Stepwise mutation of an antibody Fv against a Desulfofustis ankyrin repeat-containing protein

The starting design was an antibody Fv that sat with both chains against a mostly helical face of its target, an ankyrin repeat-containing protein from Desulfofustis (possibly just one domain of it). All structures and binding effects described here came from computation, and none was measured.

Target sequence: MSGTGKTRERIKAKAWMVLNRIRQVDIQKALDFTHDTQVTETLRGIRNNRAVLQYLLDAGCPADYLHLPEDMKQPTERTAQ

Starting design: VH: EVQLQESGPSLVKPSQTLSLTCSVTGDSITSRFWSWIRKFPGNKLEYMGYIDYGGLTNYHPSLKSRISITRDTSKNQYYLQLNSVTTEDTATYYCARLIMDYWGQGTSVTVSS VL: DIVLTQSPATLSVTPGDSVSLSCRASQSVLEVLHWYQQKSHESPRLLIKYASTLDSGIPSRFSGSGSGTDFTLSINSVETEDFGMYFCQQNFPILRTFGGGTKLEIK

This is the structural model for those sequences.
Amino acid sequence: MSGTGKTRERIKAKAWMVLNRIRQVDIQKALDFTHDTQVTETLRGIRNNRAVLQYLLDAGCPADYLHLPEDMKQPTERTAQ
Amino acid sequence: EVQLQESGPSLVKPSQTLSLTCSVTGDSITSRFWSWIRKFPGNKLEYMGYIDYGGLTNYHPSLKSRISITRDTSKNQYYLQLNSVTTEDTATYYCARLIMDYWGQGTSVTVSS
Amino acid sequence: DIVLTQSPATLSVTPGDSVSLSCRASQSVLEVLHWYQQKSHESPRLLIKYASTLDSGIPSRFSGSGSGTDFTLSINSVETEDFGMYFCQQNFPILRTFGGGTKLEIK
């Protein structure tokens, strides 16, 4: 999977969330998750829930903080039209 | 294809509440983050706040006591309320997706007695 | 607050010239810096996101570079439709702020 080990906690993303007053429960509610597990485990680096990662990208979290899996990285060869 | 359009009064008296509407077409307001930005005389732009997928808000700290952003998902609209305005709130107000790839046309608001 | 200082304030050029516009941040914003164009009586238009990525539909004569505190927007062979205001905007770590703008005008 993406990342450099079996748990690669997204510490910078969590710090960024605190500074931007985004709580994990806010993400849970916005994505209509019944439980907080997908959010919590994604931030701990156990999972790569794409909806959680996309929420943080949409909120303005730096991509480098999110340890994005390859399928979420920007295309490198697109023409500018 | 995504279009945003602001509407509301062009003149507001000091101490009143400024209320603006952003109408969105071509996208659902429940699938993106939506923001308000204003441009003061002299070309200074200021980010004001946003509303997220679930209707939760995040505001610029300097406005936190006066600002409210809400939405009506059945109308695909979101709203700005700015309380207790002064002449320093005179600006052109824009709605935009938070990543600012789509902006409304802007609406000029003057705060004057 | 992170202050973005754009220079020059005004840049007078002839169509066909190549130009560079500067945006300097008071502290590192990593690569989370975006460039916008605003023509008279229009809303801003996103040109460059994350310092160097062209937004969809933007002509390839526009390019962006830089990271940390020093950023550049370049226009290779300015066209008549390129005249207007250019703003940089940071989104890191908190509070989105804009630069004061550079006016690109015909000489």

Residues are numbered sequentially along each chain, without an antibody numbering scheme. Binder residues are labelled heavy or light, and all others belong to the target.

On the heavy side, Phe33 of CDR-H1 lay against the target's Tyr55, Asp58 and Ala59. In CDR-H2, heavy Asp52 hydrogen-bonded to Tyr55, heavy Tyr53 lay beside it, heavy Leu56 met Asp26, and heavy Asn58 bonded to the backbone of Asn20. Heavy Leu98 of CDR-H3 rested on Ala59. On the light side, CDR-L1 faced Pro62 and Tyr65, with light Glu31 close to the like-charged Asp64. CDR-L3 spanned Trp16, Leu19, Asn20, Pro62 and Tyr65, and its light Arg96 bonded to the backbone of Ala59. Each step was made on the baseline, meaning the best design up to that point, and compared with it.

Step 1 was heavy Tyr53→Phe. The tyrosine packed against Leu31, Tyr55 and Asp58 and hydrogen-bonded to Asp58. Predicted affinity fell, and the baseline stayed. The variant gave no reliable pose, so its contacts could not be read. Phenylalanine lacks the hydroxyl, and the bond to Asp58 may have mattered in this particular background.

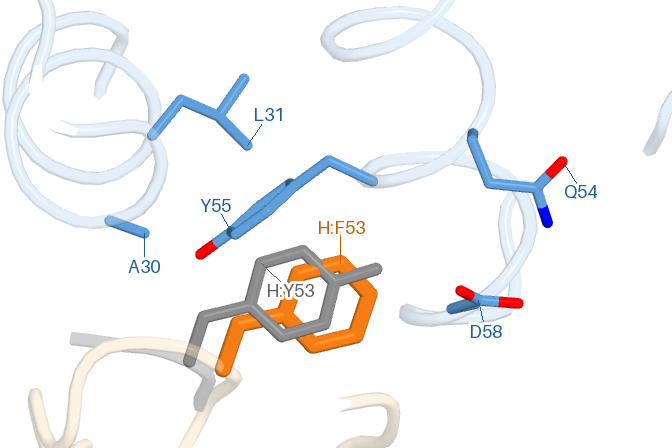
Heavy Tyr53→Phe near Leu31, Tyr55 and Asp58, with the old side chain in gray, the new one in orange and target residues in blue. In every panel, a dashed line is a polar contact in that particular model; the text goes by what most predictions agree on, which may be fewer bonds.

Step 2, light Pro93→Met, replaced a CDR-L3 proline whose backbone hydrogen-bonded to Asn20. The mutation was predicted to be beneficial and became the new baseline. Methionine lay against Leu19 and Asn20, and the pose shifted. Light Phe92 and light Ile94 gained backbone hydrogen bonds to Trp16 and Asn20 respectively, while light Leu30 settled onto Pro62. A long nonpolar side chain suits a leucine neighbour, and removing the proline ring may also have let the loop fit more closely.

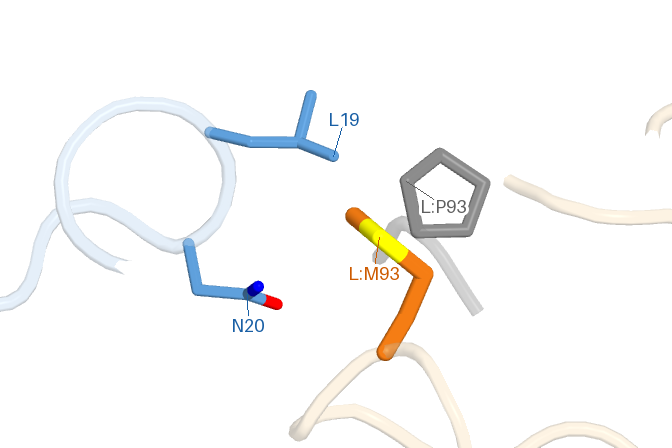
Light Pro93→Met beside Leu19 and Asn20, with the old binder overlaid on the new pose.

In step 3, heavy Leu98→Val shortened a residue that now only grazed Asp58 and Ala59. Predicted affinity held steady, so the mutation was not kept. Valine still brushed Asp58. The leucine probably had little packing to lose in this pose.

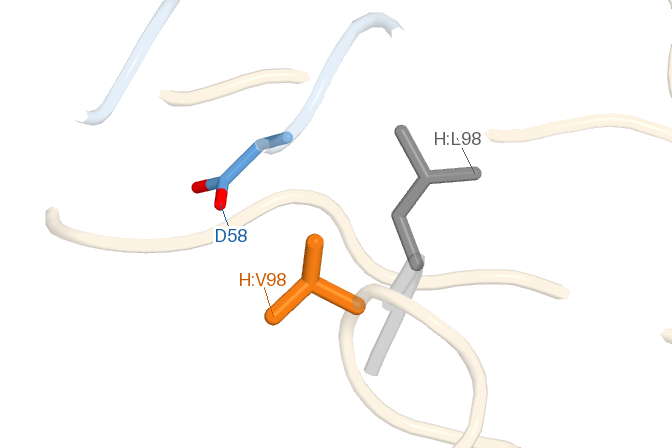
Heavy Leu98→Val near Asp58, with the old binder overlaid on the new pose.

Step 4 was light Leu54→Ile, at a CDR-L2 position with no persistent target contact. This was predicted to be neutral and was left behind. Isoleucine made no lasting contact either, as might be expected when swapping isomers away from the interface.

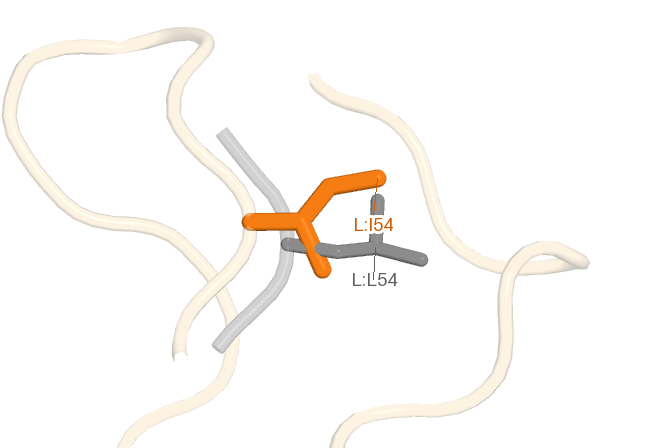
Light Leu54→Ile, with the old binder overlaid on the new pose and no target residue close enough to draw.

Step 5 introduced light Asn91→Glu in CDR-L3, where the asparagine made only glancing contact with Gly60. The prediction was deleterious, and the baseline stood. Glutamate hardly reached Gly60 either, but light Ile94 lost its packing against Ala59. A negative charge may have been unwelcome near a target segment that already carried Asp58 and Asp64, or it may have unsettled the loop.

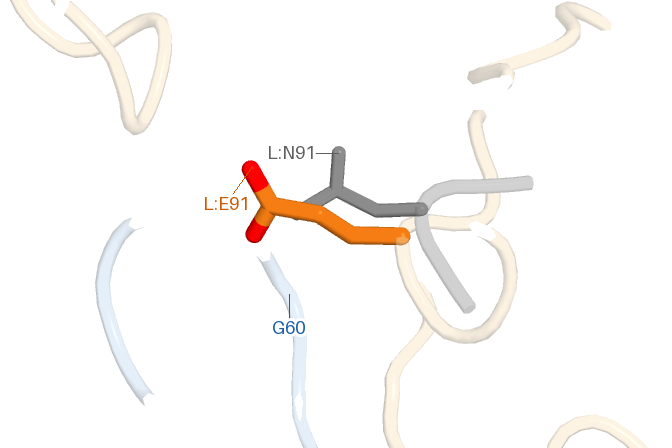
Light Asn91→Glu near Gly60.

Step 6 was heavy Tyr53→Asp. In the current baseline the tyrosine lay against Ala30, Leu31 and Tyr55 and still bonded to Asp58. Predicted affinity fell sharply, and the variant was discarded. No dependable pose emerged. The likely cost was twofold, since aspartate took the ring away from a nonpolar patch and put a negative charge near the target's Asp58.

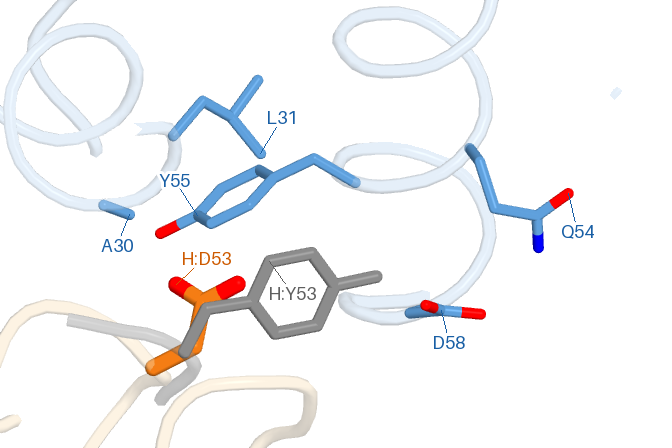
Heavy Tyr53→Asp near Ala30, Leu31, Tyr55 and Asp58.

Step 7, light Asn91→Lys, revisited the asparagine that skimmed Gly60. Predicted affinity was essentially unchanged, and the asparagine stayed. Lysine remained just as marginal. Heavy Tyr53 gained packing on Asp58, while light Leu30 lost Pro62 and light Arg96 lost its bond to Ala59. The contrast with glutamate suggested that the sign of the charge mattered more here than side-chain length.

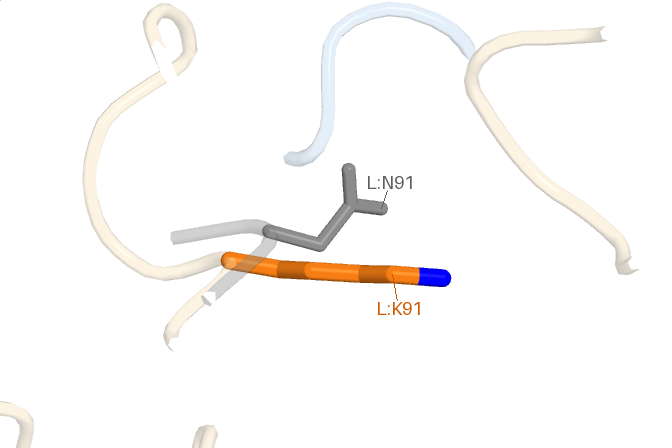
Light Asn91→Lys, with no target residue close enough to draw.

Step 8 was light Val32→Ser in CDR-L1. The valine had rested on Pro62 in the starting design but no longer held any consistent contact. Predicted affinity rose, and the serine was carried forward. It made no consistent contact either, so the contacts did not explain the gain. An indirect effect on loop shape was one possibility.

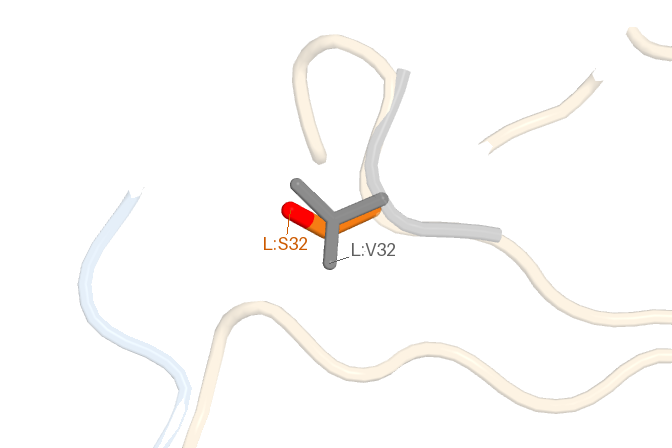
Light Val32→Ser, with no target residue close enough to draw.

Step 9 combined heavy Phe33→Leu/Tyr53→Trp. The phenylalanine covered Tyr55, Asp58 and Ala59, and the tyrosine covered Ala30, Leu31 and Tyr55 while bonding to Asp58. Together the mutations were predicted to be deleterious, and neither was kept. Leucine held Tyr55 and Asp58 but missed Ala59. Tryptophan retained the tyrosine's packing partners and added Ala51 and Gln54, without the hydrogen bond. Either mutation could have been responsible, but the wider footprint at heavy 53 did not secure a better prediction.

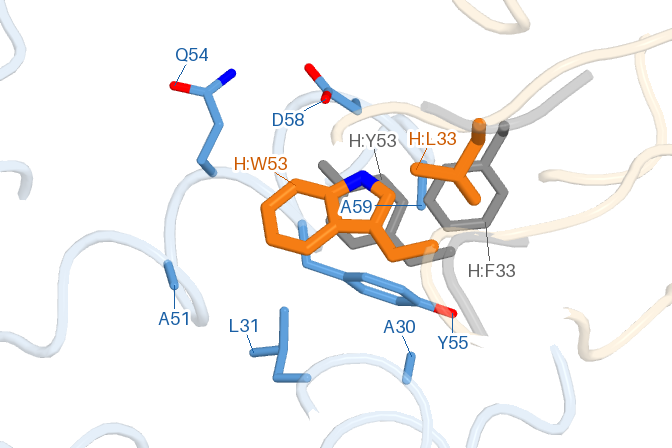
Heavy Phe33→Leu/Tyr53→Trp among Ala30, Leu31, Ala51, Gln54, Tyr55, Asp58 and Ala59.

Step 10 paired heavy Tyr53→Phe/light Asn91→Gly. The tyrosine still sat on Ala30, Leu31 and Tyr55 with its bond to Asp58, and the asparagine still grazed Gly60. This time predicted affinity rose, and both mutations entered the baseline. Phenylalanine kept the same packing without the hydrogen bond, and glycine remained at the fringe of Gly60.

The same phenylalanine had been predicted to hurt in step 1, before light Met93 and light Ser32 were present. The glycine may have outweighed a cost, or the changed background may have made the hydroxyl dispensable. Neither mutation was tried alone on this baseline, so the credit could not be divided.

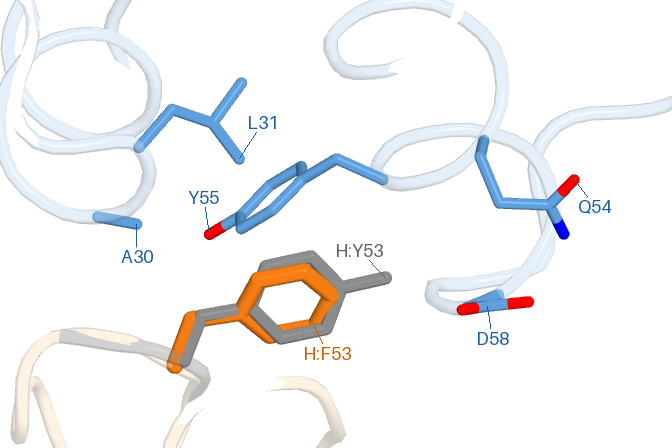
Heavy Tyr53→Phe near Ala30, Leu31, Tyr55 and Asp58.

Step 11 was light Tyr50→Gln/Gly91→Val. The CDR-L2 tyrosine had no stable contact, and the glycine scarcely met Gly60. The pair was predicted to be neutral and was not adopted. Glutamine found no partner and valine stayed marginal, although heavy Leu98 came away from Ala59. Both sites appeared to contribute little direct contact.

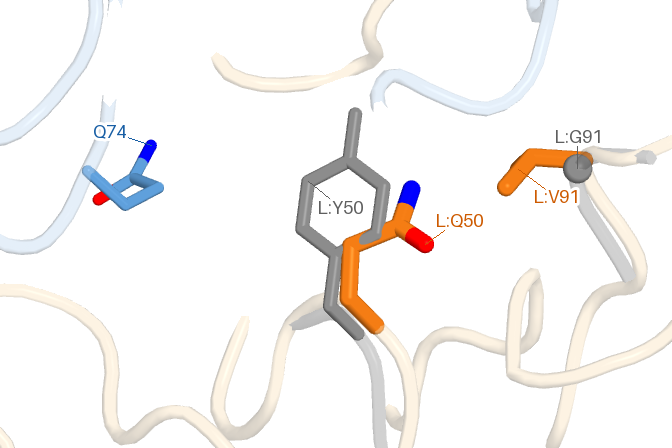
Light Tyr50→Gln/Gly91→Val, shown with Gln74.

Step 12 repeated heavy Leu98→Val, on a baseline in which the leucine packed properly against Ala59. Predicted affinity fell, so leucine remained. Valine only brushed Asp58. Heavy Arg32 gained a salt bridge to Asp58, heavy Phe53 packed against it, and light Arg96 bonded to its backbone, yet these did not compensate. The shorter side chain probably gave up packing that had been weak in step 3. That may be only part of the reason, since the same contact had disappeared in step 11 at no evident cost.

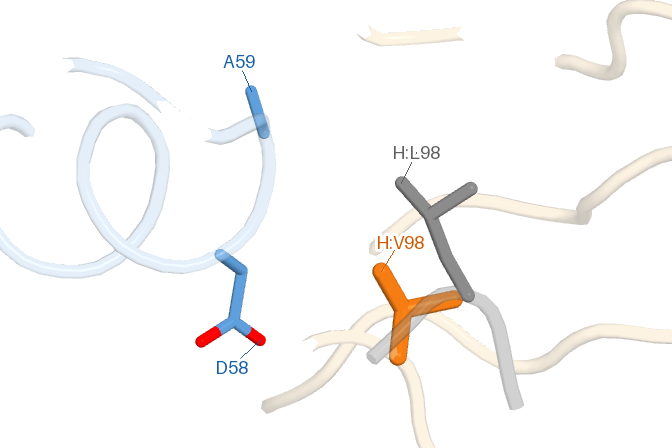
Heavy Leu98→Val near Asp58 and Ala59.

Step 13 tried light Gly91→Val alone, at the position bordering Gly60. There was no appreciable change in predicted affinity, and glycine stayed. Valine likewise made only slight contact. Glycine's special flexibility therefore seemed unnecessary here.

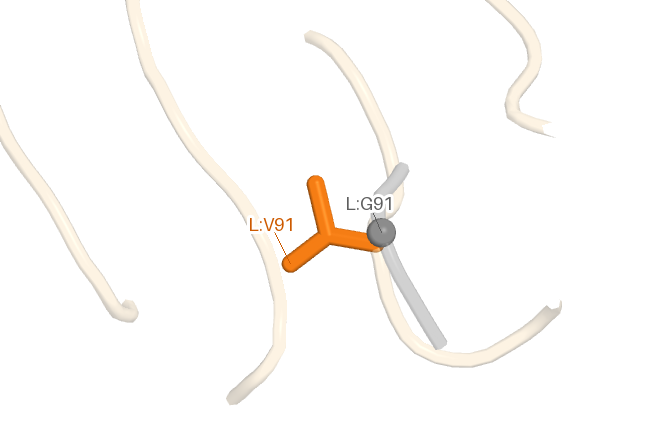
Light Gly91→Val, with no target residue close enough to draw.

Step 14 was light Ile94→Trp. The isoleucine packed against both Asn20 and Ala59, and its backbone hydrogen-bonded to Asn20. This was predicted to be strongly deleterious and was rejected. Tryptophan kept the Asn20 interactions but lost Ala59, and heavy Ile99 lost its packing on Asp58. Isoleucine apparently bridged two target segments in a way the bulky, flat ring could not.

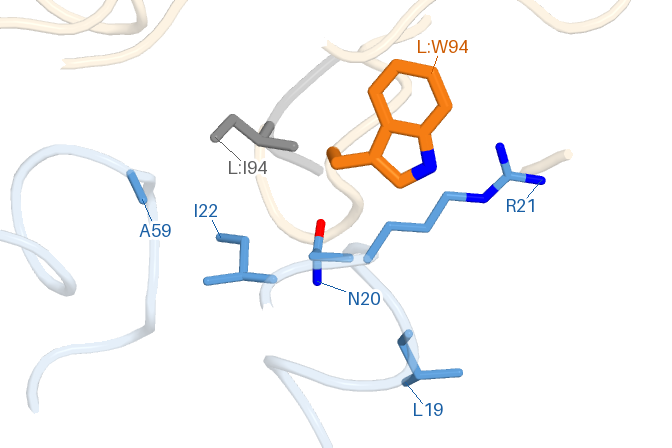
Light Ile94→Trp among Leu19, Asn20, Arg21, Ile22 and Ala59.

Step 15 brought heavy Phe33→Ala/Gly54→Val. The phenylalanine lay across Tyr55, Asp58 and Ala59, while the CDR-H2 glycine just reached Ala30. Predicted affinity fell steeply, leaving the baseline in place. Alanine made no lasting contact, valine packed against Ala30, and the pose moved. Heavy Asp52 lost its bond to Tyr55, heavy Phe53 left Leu31, and heavy Leu56 left Asp26, while light Ile94 picked up Trp16 and Ile22. Removing the ring could have undermined the heavy-chain contacts, or valine could have pushed CDR-H2 aside, and the two effects were not separated.

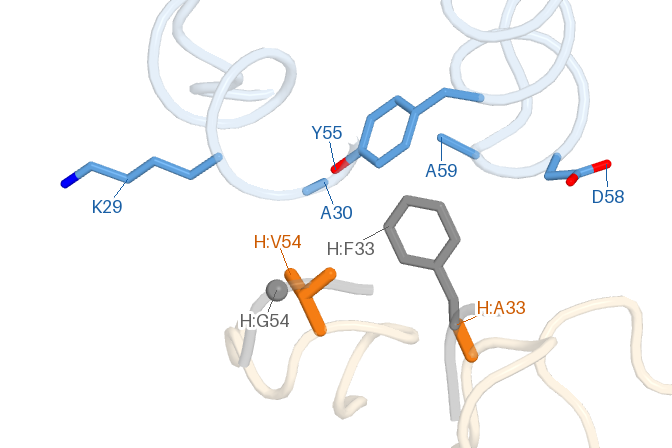
Heavy Phe33→Ala/Gly54→Val near Ala30, Tyr55, Asp58 and Ala59.

In step 16, heavy Asn58→Lys replaced a residue that by then only skimmed Asn20. The prediction was neutral, and the mutation was not retained. Lysine hydrogen-bonded to the backbone of Arg21. Such a bond probably offered little net gain, because it competes with water and restrains a flexible side chain.

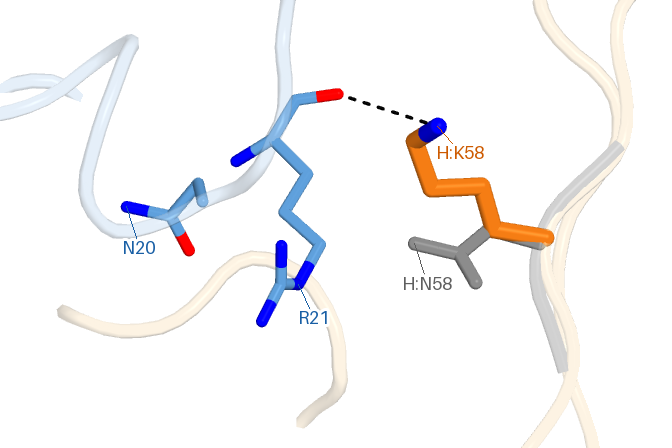
Heavy Asn58→Lys near Asn20 and Arg21.

Step 17 was light Ile94→Tyr, again replacing the isoleucine that touched Asn20 and Ala59 and bonded to Asn20 through its backbone. Predicted affinity fell by a large margin, and isoleucine stayed. Tyrosine kept the Asn20 interactions and added packing and a hydrogen bond with Arg21, but it lost Ala59. The pose shifted, and light Met93 came off Asn20. As with tryptophan, a large aromatic seemed unable to fill the isoleucine's place, whatever it gained nearby.

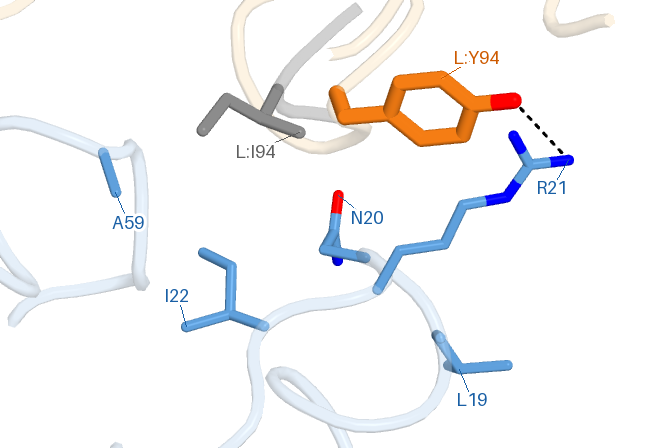
Light Ile94→Tyr among Leu19, Asn20, Arg21, Ile22 and Ala59.

The best design overall was the baseline from step 10, carrying heavy Tyr53→Phe and light Val32→Ser/Asn91→Gly/Pro93→Met. Its predicted affinity was far above that of the start, although the modelled interface was only moderately confident.

Final design: VH: EVQLQESGPSLVKPSQTLSLTCSVTGDSITSRFWSWIRKFPGNKLEYMGYIDFGGLTNYHPSLKSRISITRDTSKNQYYLQLNSVTTEDTATYYCARLIMDYWGQGTSVTVSS VL: DIVLTQSPATLSVTPGDSVSLSCRASQSVLESLHWYQQKSHESPRLLIKYASTLDSGIPSRFSGSGSGTDFTLSINSVETEDFGMYFCQQGFMILRTFGGGTKLEIK

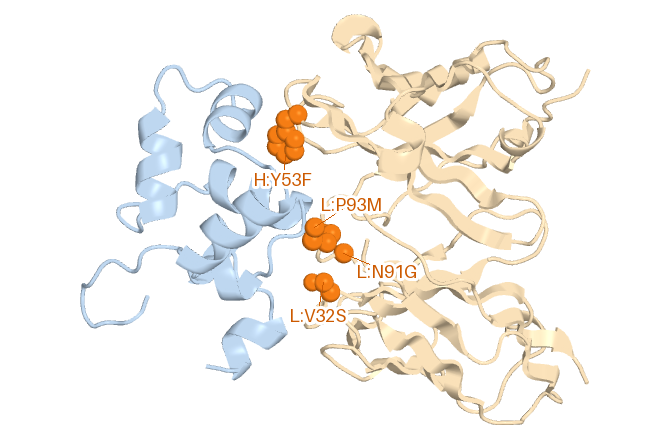
The whole final complex, with the target in pale blue, the binder in pale orange and side chains that differ from the start as orange spheres.

For this target, the predictions favored nonpolar side chains of the right size on two neighbouring patches. On the light side, that meant Phe92 over Trp16, Leu19 and Pro62, Met93 against Leu19 and Asn20, and a compact, branched Ile94 between Asn20 and Ala59. Backbone hydrogen bonds from CDR-L3 to Trp16 and Asn20 accompanied this packing, with light Leu30 on Pro62 and Tyr65 and light Arg96 bonded to the Ala59 backbone. Serine was preferred to valine at light 32, for no visible reason.

On the heavy side, the predictions favored an aromatic ring at 53 against Ala30, Leu31 and Tyr55, and leucine over valine at 98 once it reached Ala59. Heavy Phe33 on Tyr55, Asp58 and Ala59 also looked worth keeping, although it was only changed in pairs. Heavy Asp52 supplied a hydrogen bond to Tyr55, while heavy Leu56 and Ile99 packed on Asp26 and Asp58.

The predictions disfavored large aromatics at light 94, acidic residues at heavy 53 or light 91, and stripping heavy 33 while enlarging heavy 54. Added hydrogen bonds and salt bridges did not by themselves raise predicted affinity, and the verdict on a mutation could change with the residues around it.